# Shaping an antibody Fv against type II secretion system protein I

The surface in question is a patch of β-strands, a neighbouring loop and a little helix on type II secretion system protein I from Serratia marcescens. Our binder is an antibody Fv with a heavy chain (HC) and a light chain (LC), each numbered sequentially rather than by an antibody scheme. Every structure and outcome here is computed, and none is measured.

Target sequence: MRSLSAIEAKTVALWVADNQLTLLQLDPRPPTLAWHSGTTVMAGETWHWRYRGRETSDAGMRAIAIEVRRDPQDRNALVEMLTYRALP

Starting Fv: VH: QVQLQQSGGGLVQPGGSMKIFCAASGFTFKNHIMDWVRQSPEKGLEWVAEIKTASRGSETYYAESVKGRFTITRDDSKSRMSLQMNSLRAEDTGIYYCSGDGDGLQYWGQGTTVTVSS VL: DIQLTQTPLSLPVSLGDQASISCRSSQSLEQTYGNSYLHWYLQKPGQSPKLLIYKASNRFSGVPDRFSGSGSGTDFTLKISSVEAEDLGVYFCSQSKRRLTFGGGTKLEIK

A model of the two together, with the target as the first chain:
């Protein structure tokens, strides 16, 4: 498959990020503060993501940061997203 | 007017330690990734260390040649960053520049000379 | 690490000449279609480097029109359409697709 346009690639990367964040919100255990990496195939391409938990000023809340890249060695993520979840 | 004012530096013996500083004005420091780049006749321009913004967790990254010996830090409330250099070696000799990173290294300090010599 | 090779090492010119400097990367510098993470800097004698061109072809603020950048993938060129005395110094390319690396420099000098 030929390369996606910049807009198309960013849109698919957003879907990958949103899907991963949804799965993380459903997991009863919040992510640790370490980076966790994986891949997702979507729109005929392999997308590389990594996420981690981050502490917030509210002890009852944890932030979840996710980055999505086409090349896992790229310095710049194509998409970065931040969301929050309550701690048990 | 954007300025990156550097301070510190000088002569130090191998195995010694030194801290160099970068003070920013004229732009919103907390919104910029900051880098240290050094220059020597033998190696030219060489990236040393990088610190991300607070919104990105202030992650730090180091060139392999300095990892474990150098520590980059930033203080957004004072618009300052620093580089702590330990276990210095002769090959660390050079002019050290702080730089504000965006699309390319957009802002550069005046340079601080670090000389590691017996 | 991505290596950047600049040619020539030294470029003697007369004022008003066109100058052309090449930078070749060991790997493609495209991250997304149409973007190349290749940048050009000028270091004038006794000064720190200053950004001229970012992402292969975009002039940074305050950079005169006589400077233009081109290229994609692995091969990039900086052109100066009419060299002025203030253009003397060493030109560096750099890449930001991976950990930052720099070319070895090209010295522009008036003969």
């Amino acid at each position: 498959m030929r390369s996606l346009s910049a807009i198309e690639a960013k849109t698919v990367a957003l879907w990958v990020a949103d899907n991963q964040l949804t799965l993380l919100q459903l997991d009863p255990r919040p992510p640790t503060l370490a980076w966790h990496s994986g891949t997702t195939v979507m729109a005929g391409e392999t997308w590389h993501w990594r996420y981690r938990g981050r502490e917030t000023s509210d002890a009852g809340m944890r932030a979840i940061a996710i980055e999505v890249r086409r090349d896992p060695q790229d310095r710049n993520a194509l998409v970065e997203m931040l969301t929050y979840r309550a701690l048990p | 007017q954007v300025q990156l004012q550097q301070s510190g530096g000088g002569l130090v013996q191998p195995g010694g330690s030194m801290k160099i500083f970068c003070a920013a004005s004229g732009f919103t420091f907390k919104n910029h990734i900051m880098d240290w780049v050094r220059q020597s006749p033998e190696k030219g321009l060489e990236w040393v260390a990088e610190i991300k913004t607070a919104s990105r967790g202030s992650e730090t990254y180091y060139a392999e040649s300095v990892k474990g010996r150098f520590t980059i830090t930033r203080d957004d409330s004072k618009s300052r960053m620093s580089l702590q250099m330990n276990s210095l070696r002769a090959e660390d000799t050079g002019i050290y520049y702080c730089s504000g990173d965006g699309d390319g290294l957009q802002y550069w300090g005046q340079g601080t000379t670090v000389t590691v010599s017996s | 690490d991505i290596q950047l090779t600049q040619t020539p090492l030294s470029l003697p010119v007369s004022l008003g000449d066109q100058a052309s400097i090449s930078c070749r990367s060991s790997q493609s510098l495209e991250q997304t279609y149409g973007n190349s993470y290749l940048h050009w800097y000028l270091q004038k004698p006794g000064q720190s480097p200053k950004l001229l061109i970012y992402k292969a072809s975009n002039r940074f603020s305050g950079v005169p029109d006589r400077f233009s950048g081109s290229g994609s993938g692995t091969d990039f060129t900086l052109k100066i359409s009419s060299v002025e005395a203030e253009d003397l110094g060493v030109y560096f390319c750099s890449q930001s697709k991976r950990r930052l690396t720099f070319g070895g420099g090209t010295k522009l000098e008036i003969k």

Each design is made from the best one so far, the incumbent, and compared with it. The first incumbent is the starting Fv, which has no reliably predicted position on the target.

## CDR-L3 and CDR-H2

Q: Which way does predicted affinity move with HC Arg56Glu in CDR-H2, plus LC Ser96Ala and LC Leu100Ile in CDR-L3?

A: Nowhere much; it stays about put. The edits reverse a charge, remove a hydroxyl and rebranch a hydrophobic side chain. The Fv finds no settled position before or after, so we have no dependable contacts to compare. The starting Fv remains the incumbent.

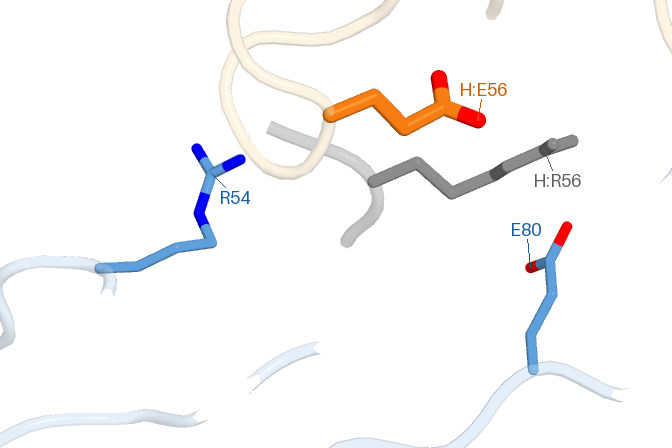
HC Arg56Glu is shown with target Arg54 and Glu80, with the old side chain gray, the new one orange and target residues blue, as in all the close-ups. Here and below, any dashes link polar atoms that lie close in one sampled model; the discussion ignores those that don't recur across predictions.

Q: Should we prioritize LC Arg98Glu, in CDR-L3, when choosing which binders to make?

A: No, deprioritize it; predicted binding falls. A positive side chain becomes negative, but with the docking still uncertain, no contact explains the loss. The edit is dropped.

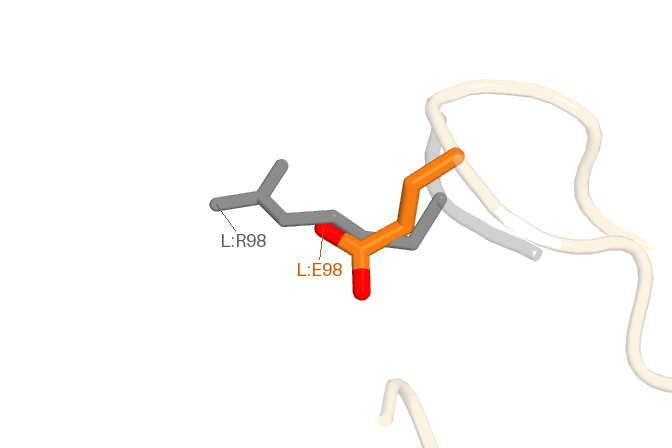
LC Arg98Glu is shown with the old binder laid onto the new pose and no target residue near enough to draw.

Q: Is the design with HC Glu50Asp in CDR-H2 and LC Arg98Tyr going to bind the target worse?

A: Yes, worse, by prediction. One edit shortens an acid, and the other trades a positive charge for an aromatic ring. Again there is no trustworthy complex to inspect, and we cannot divide the blame. Neither edit stays.

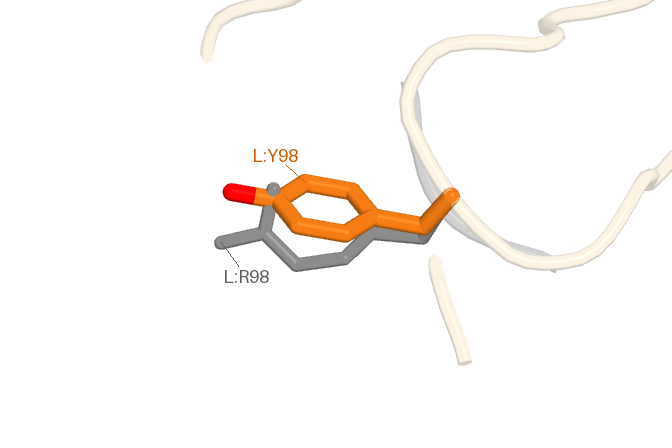
LC Arg98Tyr is shown with the old binder laid onto the new pose, without any target residue in drawing range.

Q: In which direction does LC Arg98Lys move the computed affinity?

A: Sharply upward. The Fv now has a well-defined place on the target, where LC Lys98 forms a salt bridge with target Asp71 and rests against target Gln73, both in the loop.

An acidic partner would suit lysine better than the glutamate or tyrosine tried earlier. But arginine is positive too, so charge cannot be the whole story. Perhaps lysine's compact tip fits where the broad guanidinium group does not. This design becomes the incumbent.

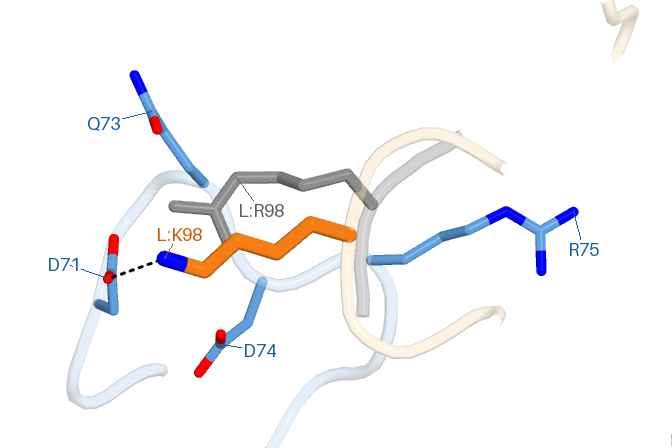
LC Arg98Lys is shown with target Asp71, Gln73, Asp74 and Arg75.

Q: Does a design combining HC Ser55Trp in CDR-H2, LC Tyr37Thr in CDR-L1 and LC Lys97Asp in CDR-L3 deserve priority?

A: No; predicted binding falls steeply, and the docking becomes uncertain again. In the incumbent, HC Ser55 makes a backbone hydrogen bond to target Arg52, and LC Tyr37 lies against target Asn76. LC Lys97 forms a salt bridge with target Asp74 and a backbone-to-backbone hydrogen bond with target Arg75.

Placing an acid opposite target Asp74 is a plausible cause, though the bulky tryptophan or the missing tyrosine ring could matter as much. All three edits are discarded.

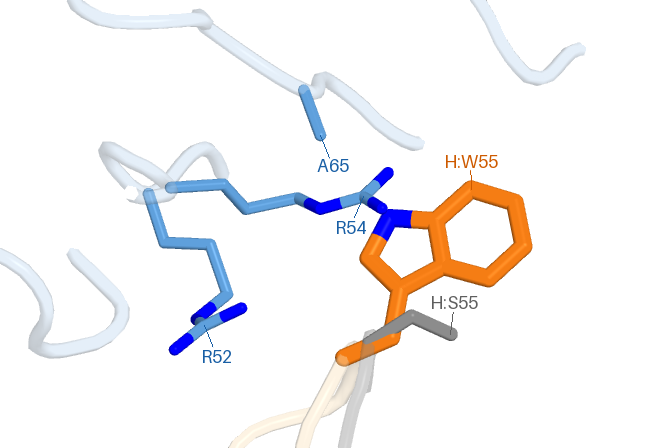
HC Ser55Trp is shown with target Arg52, Arg54 and Ala65, with the variant laid onto the earlier design's pose.

## The heavy chain and the target's strands

Q: Will HC Arg56Lys, together with HC Asp101Glu in CDR-H3, make binding worse?

A: No, the prediction is better. HC Arg56 has a backbone hydrogen bond to target Trp35 and a salt bridge with target Glu67, but it also sits near the like charges of target Arg50 and Arg69. Lysine keeps the favorable contacts, adds a salt bridge with target Glu80 and no longer lies close to those arginines. HC residue 101 pairs with target Arg75 as either acid.

Better placement of the positive charge is a tempting explanation, but neither edit is tested alone. Both pass into the new incumbent.

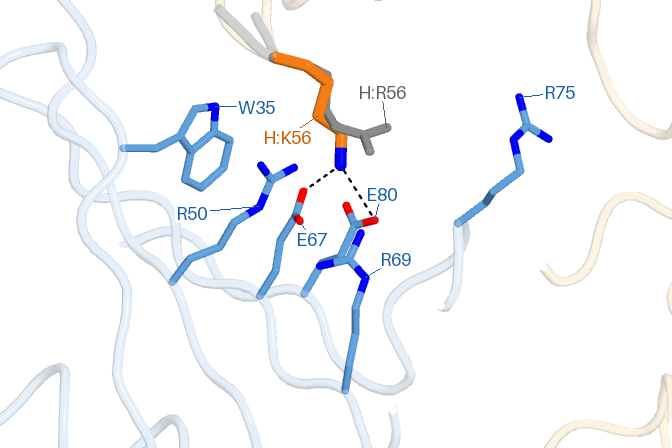
HC Arg56Lys is shown with target Trp35, Arg50, Glu67, Arg69, Arg75 and Glu80.

Q: Where does predicted affinity go with HC Ser55Tyr and HC Gly57Ser, both in CDR-H2?

A: Far downward. The backbone hydrogen bond from HC residue 55 to target Arg52 disappears, and the tyrosine only brushes target Arg54 and Glu80. HC residue 57 grazes target Arg52 before and after. Between the edits, HC Lys56 loses its backbone hydrogen bond to target Trp35.

Losses in backbone bonding suggest that the loop has shifted, whether from the added ring or the loss of a flexible glycine. The incumbent stands.

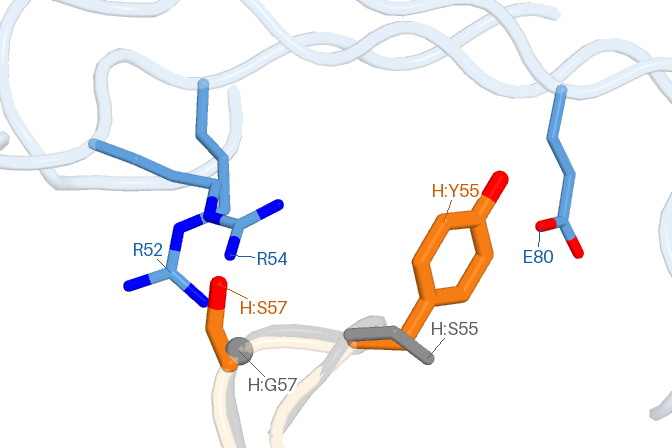
HC Ser55Tyr and HC Gly57Ser are shown with target Arg52, Arg54 and Glu80, with the old binder laid onto the new pose.

Q: Should HC Lys56His with LC Gln31Tyr, in CDR-L1, go to the front of the queue?

A: No, move it back; computed binding drops a long way. The histidine keeps the backbone bond to target Trp35 and packs against that residue, but the salt bridges with target Glu67 and Glu80 give way to a hydrogen bond with Glu67. LC Tyr31 retains the glutamine's hydrogen bond to the backbone of target Asn76 and adds packing against target Asp74 and Asn76.

Histidine is mostly uncharged at neutral pH, so the extra packing may be poor compensation for the lost charge pairing. We cannot clear the tyrosine, however, and neither edit is kept.

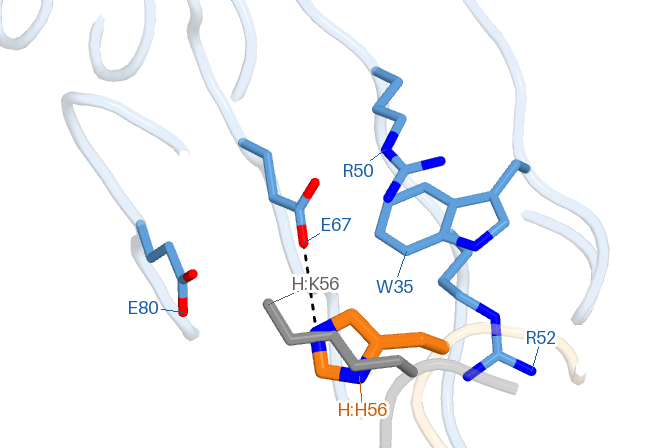
HC Lys56His is shown with target Trp35, Arg50, Arg52, Glu67 and Glu80.

Q: Do we expect worse binding from HC Ile33Gly in CDR-H1 combined with HC Gly57Asp?

A: Yes, it is modelled as worse. Glycine gives up the isoleucine's faint contact with target Arg75. HC Asp57 looks attractive, with a salt bridge to target Arg52 and a hydrogen bond to target Trp35.

But look at its neighbours. HC Ser55 and Lys56 lose their backbone bonds to target Arg52 and Trp35 respectively, and HC Glu59 exchanges packing on target Trp35 for a hydrogen bond. The new contacts seem to cost the loop its original seating, and we keep the incumbent.

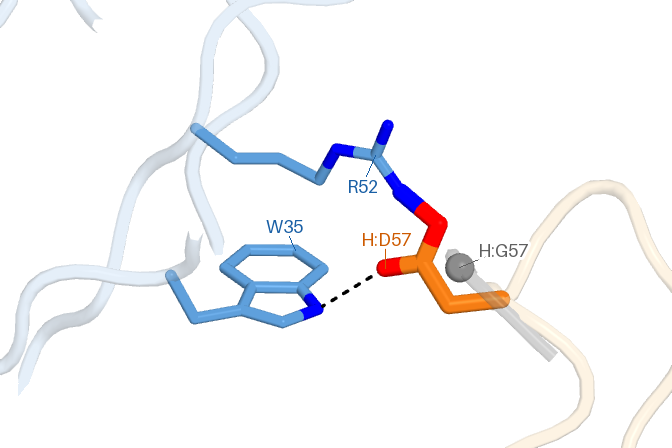
HC Gly57Asp is shown with target Trp35 and Arg52.

## The light chain and the target's loop

Q: Which direction does the modelled affinity take with LC Lys97Arg?

A: Neither; it holds about level. Arginine preserves the salt bridge with target Asp74 and the backbone pairing with target Arg75. LC Gln31 also gains a hydrogen bond and packing with target Asp74, to no evident benefit. Unlike LC position 98, this one appears to accept either base. The incumbent keeps its lysine.

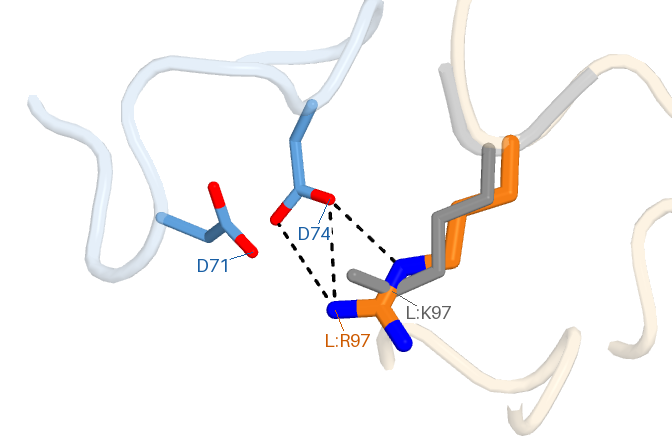
LC Lys97Arg is shown with target Asp71 and Asp74.

Q: Should we prioritize HC Lys52Gln in CDR-H2 with LC Gln31Leu and LC Tyr33Ile in CDR-L1?

A: Yes, prioritize it; predicted binding rises. HC Lys52 sits close to the like charge of target Arg75, whereas the neutral glutamine makes no lasting contact. LC Leu31 gives up the hydrogen bond to the backbone of target Asn76 and instead packs against target Asn76 and Leu78. LC Ile33 settles against target Ala6, in the helix, which the tyrosine hardly reaches.

Relief of repulsion and closer nonpolar packing could both contribute, so no single edit earns the credit. All three enter the new incumbent.

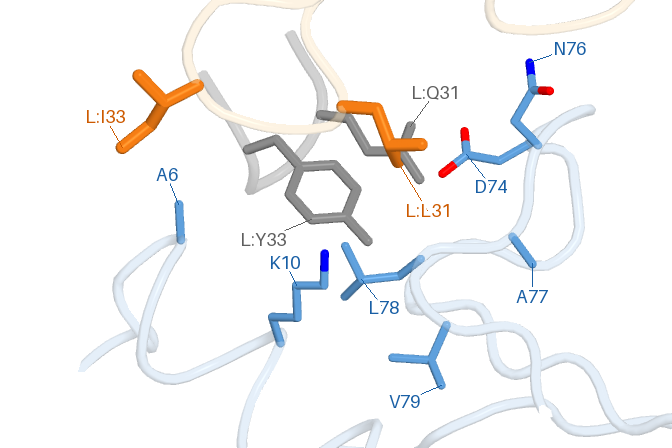
LC Gln31Leu and LC Tyr33Ile are shown with target residues including Ala6, Asn76 and Leu78.

Q: Is the LC Tyr37Gln design going to bind worse?

A: Yes, it is predicted to. Glutamine hydrogen-bonds to target Asn76 where the tyrosine packs against it, and LC Leu31 loses its own packing on that asparagine. A polar target residue does not always want a polar partner. Here a broad ring, which may also support the neighbouring leucine, seems more useful than a hydrogen bond. The tyrosine stays.

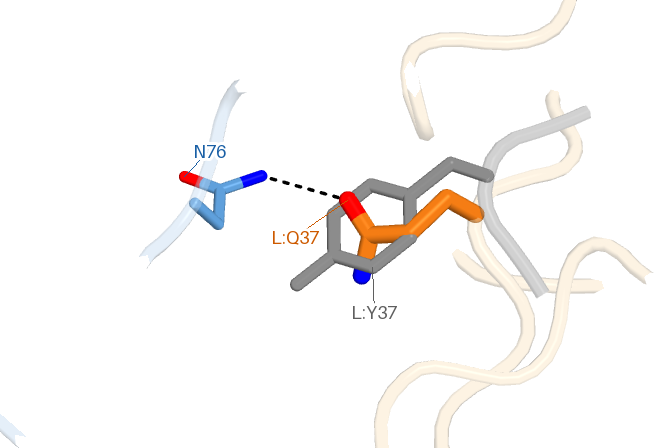
LC Tyr37Gln is shown with target Asn76.

Q: How does computed affinity move with HC Glu59Gln in CDR-H2 and LC Leu31Asn?

A: Steeply downward, and the Fv no longer docks convincingly. In the incumbent, HC Glu59 packs on target Trp35 and forms a salt bridge with target Arg50. Glutamine has nearly the same shape but lacks the charge. Asparagine puts a polar amide where leucine meets target Asn76 and Leu78.

Either could matter, although the earlier incumbents dock well with a polar glutamine at LC position 31, which casts some suspicion on the lost acid. Both edits are dropped.

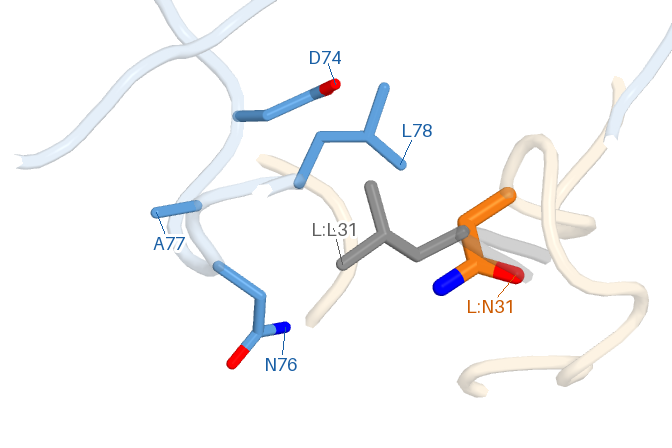
LC Leu31Asn is shown with target Asp74, Asn76, Ala77 and Leu78.

Q: Is HC Ser55Phe with LC Leu31Pro one to make first?

A: No, deprioritize it; expected binding falls. The phenylalanine keeps the backbone bond to target Arg52 and packs on target Arg54, so a ring here need not break that bond. LC Pro31 has no sustained contact with the target, although LC Thr32 now packs on target Leu78 and LC Ile33 on target Lys10.

Proline may reshape CDR-L1 in a way these new contacts cannot repay, but the phenylalanine may share the blame. The incumbent is unchanged.

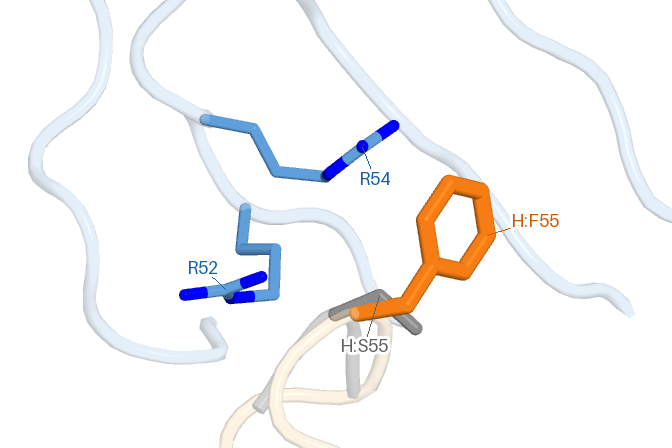
HC Ser55Phe is shown with target Arg52 and Arg54.

Q: Will LC Ser96Asn, LC Lys97Arg and LC Lys98Ala, all in CDR-L3, leave binding worse?

A: Yes, far worse in the prediction. LC residue 96 only skims target Arg75 and Asn76 in either form. LC Arg97 keeps the lysine's bonds and adds packing on target Asp74. LC Ala98 loses the salt bridge with target Asp71 and merely grazes target Gln73 and Arg75, while LC Leu100 loses its packing on target Arg75.

Since LC Lys97Arg alone is about neutral, removing LC Lys98 is the likeliest cause, though the asparagine is never tested separately. None of these edits is kept.

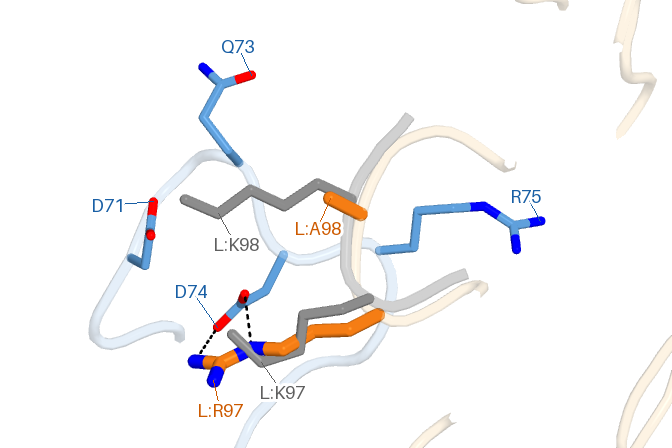
LC Lys97Arg and LC Lys98Ala are shown with target Asp71, Gln73, Asp74 and Arg75.

## The whole interface

The best design carries HC Lys52Gln, Arg56Lys and Asp101Glu, with LC Gln31Leu, Tyr33Ile and Arg98Lys. It is predicted to bind far better than the starting Fv, through a confidently modelled interface.

Final Fv: VH: QVQLQQSGGGLVQPGGSMKIFCAASGFTFKNHIMDWVRQSPEKGLEWVAEIQTASKGSETYYAESVKGRFTITRDDSKSRMSLQMNSLRAEDTGIYYCSGEGDGLQYWGQGTTVTVSS VL: DIQLTQTPLSLPVSLGDQASISCRSSQSLELTIGNSYLHWYLQKPGQSPKLLIYKASNRFSGVPDRFSGSGSGTDFTLKISSVEAEDLGVYFCSQSKKRLTFGGGTKLEIK

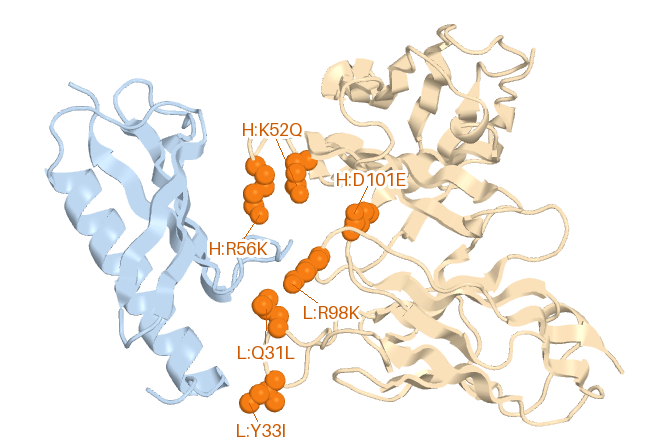
The final complex is shown with the target pale blue, the binder pale orange and the side chains that differ from the start as orange spheres.

So what does this target want? Along its loop, the predictions favor positive side chains facing the acids: lysine specifically at LC 98 for target Asp71, and lysine or arginine at LC 97 for target Asp74. Target Arg75 is met by the acids HC Glu50 and Glu101 and by packing from LC Leu100, with a neutral residue at HC 52.

On the strands, they favor HC Lys56 for target Glu67 and Glu80, and HC Glu59 for target Arg50 and Trp35. HC Ser55 and Gly57 go with intact backbone bonds from CDR-H2 to target Arg52 and Trp35. In CDR-L1, they favor packing side chains: LC Tyr37 on target Asn76, LC Leu31 on target Asn76 and Leu78, and LC Ile33 on target Ala6.

The predictions argue against removing or reversing the paired charges, and against trading the LC Tyr37 ring for a hydrogen bond. More tentatively, since these edits only come in combinations, they discourage aromatic rings at HC 55, replacing HC Gly57, and proline or asparagine at LC 31.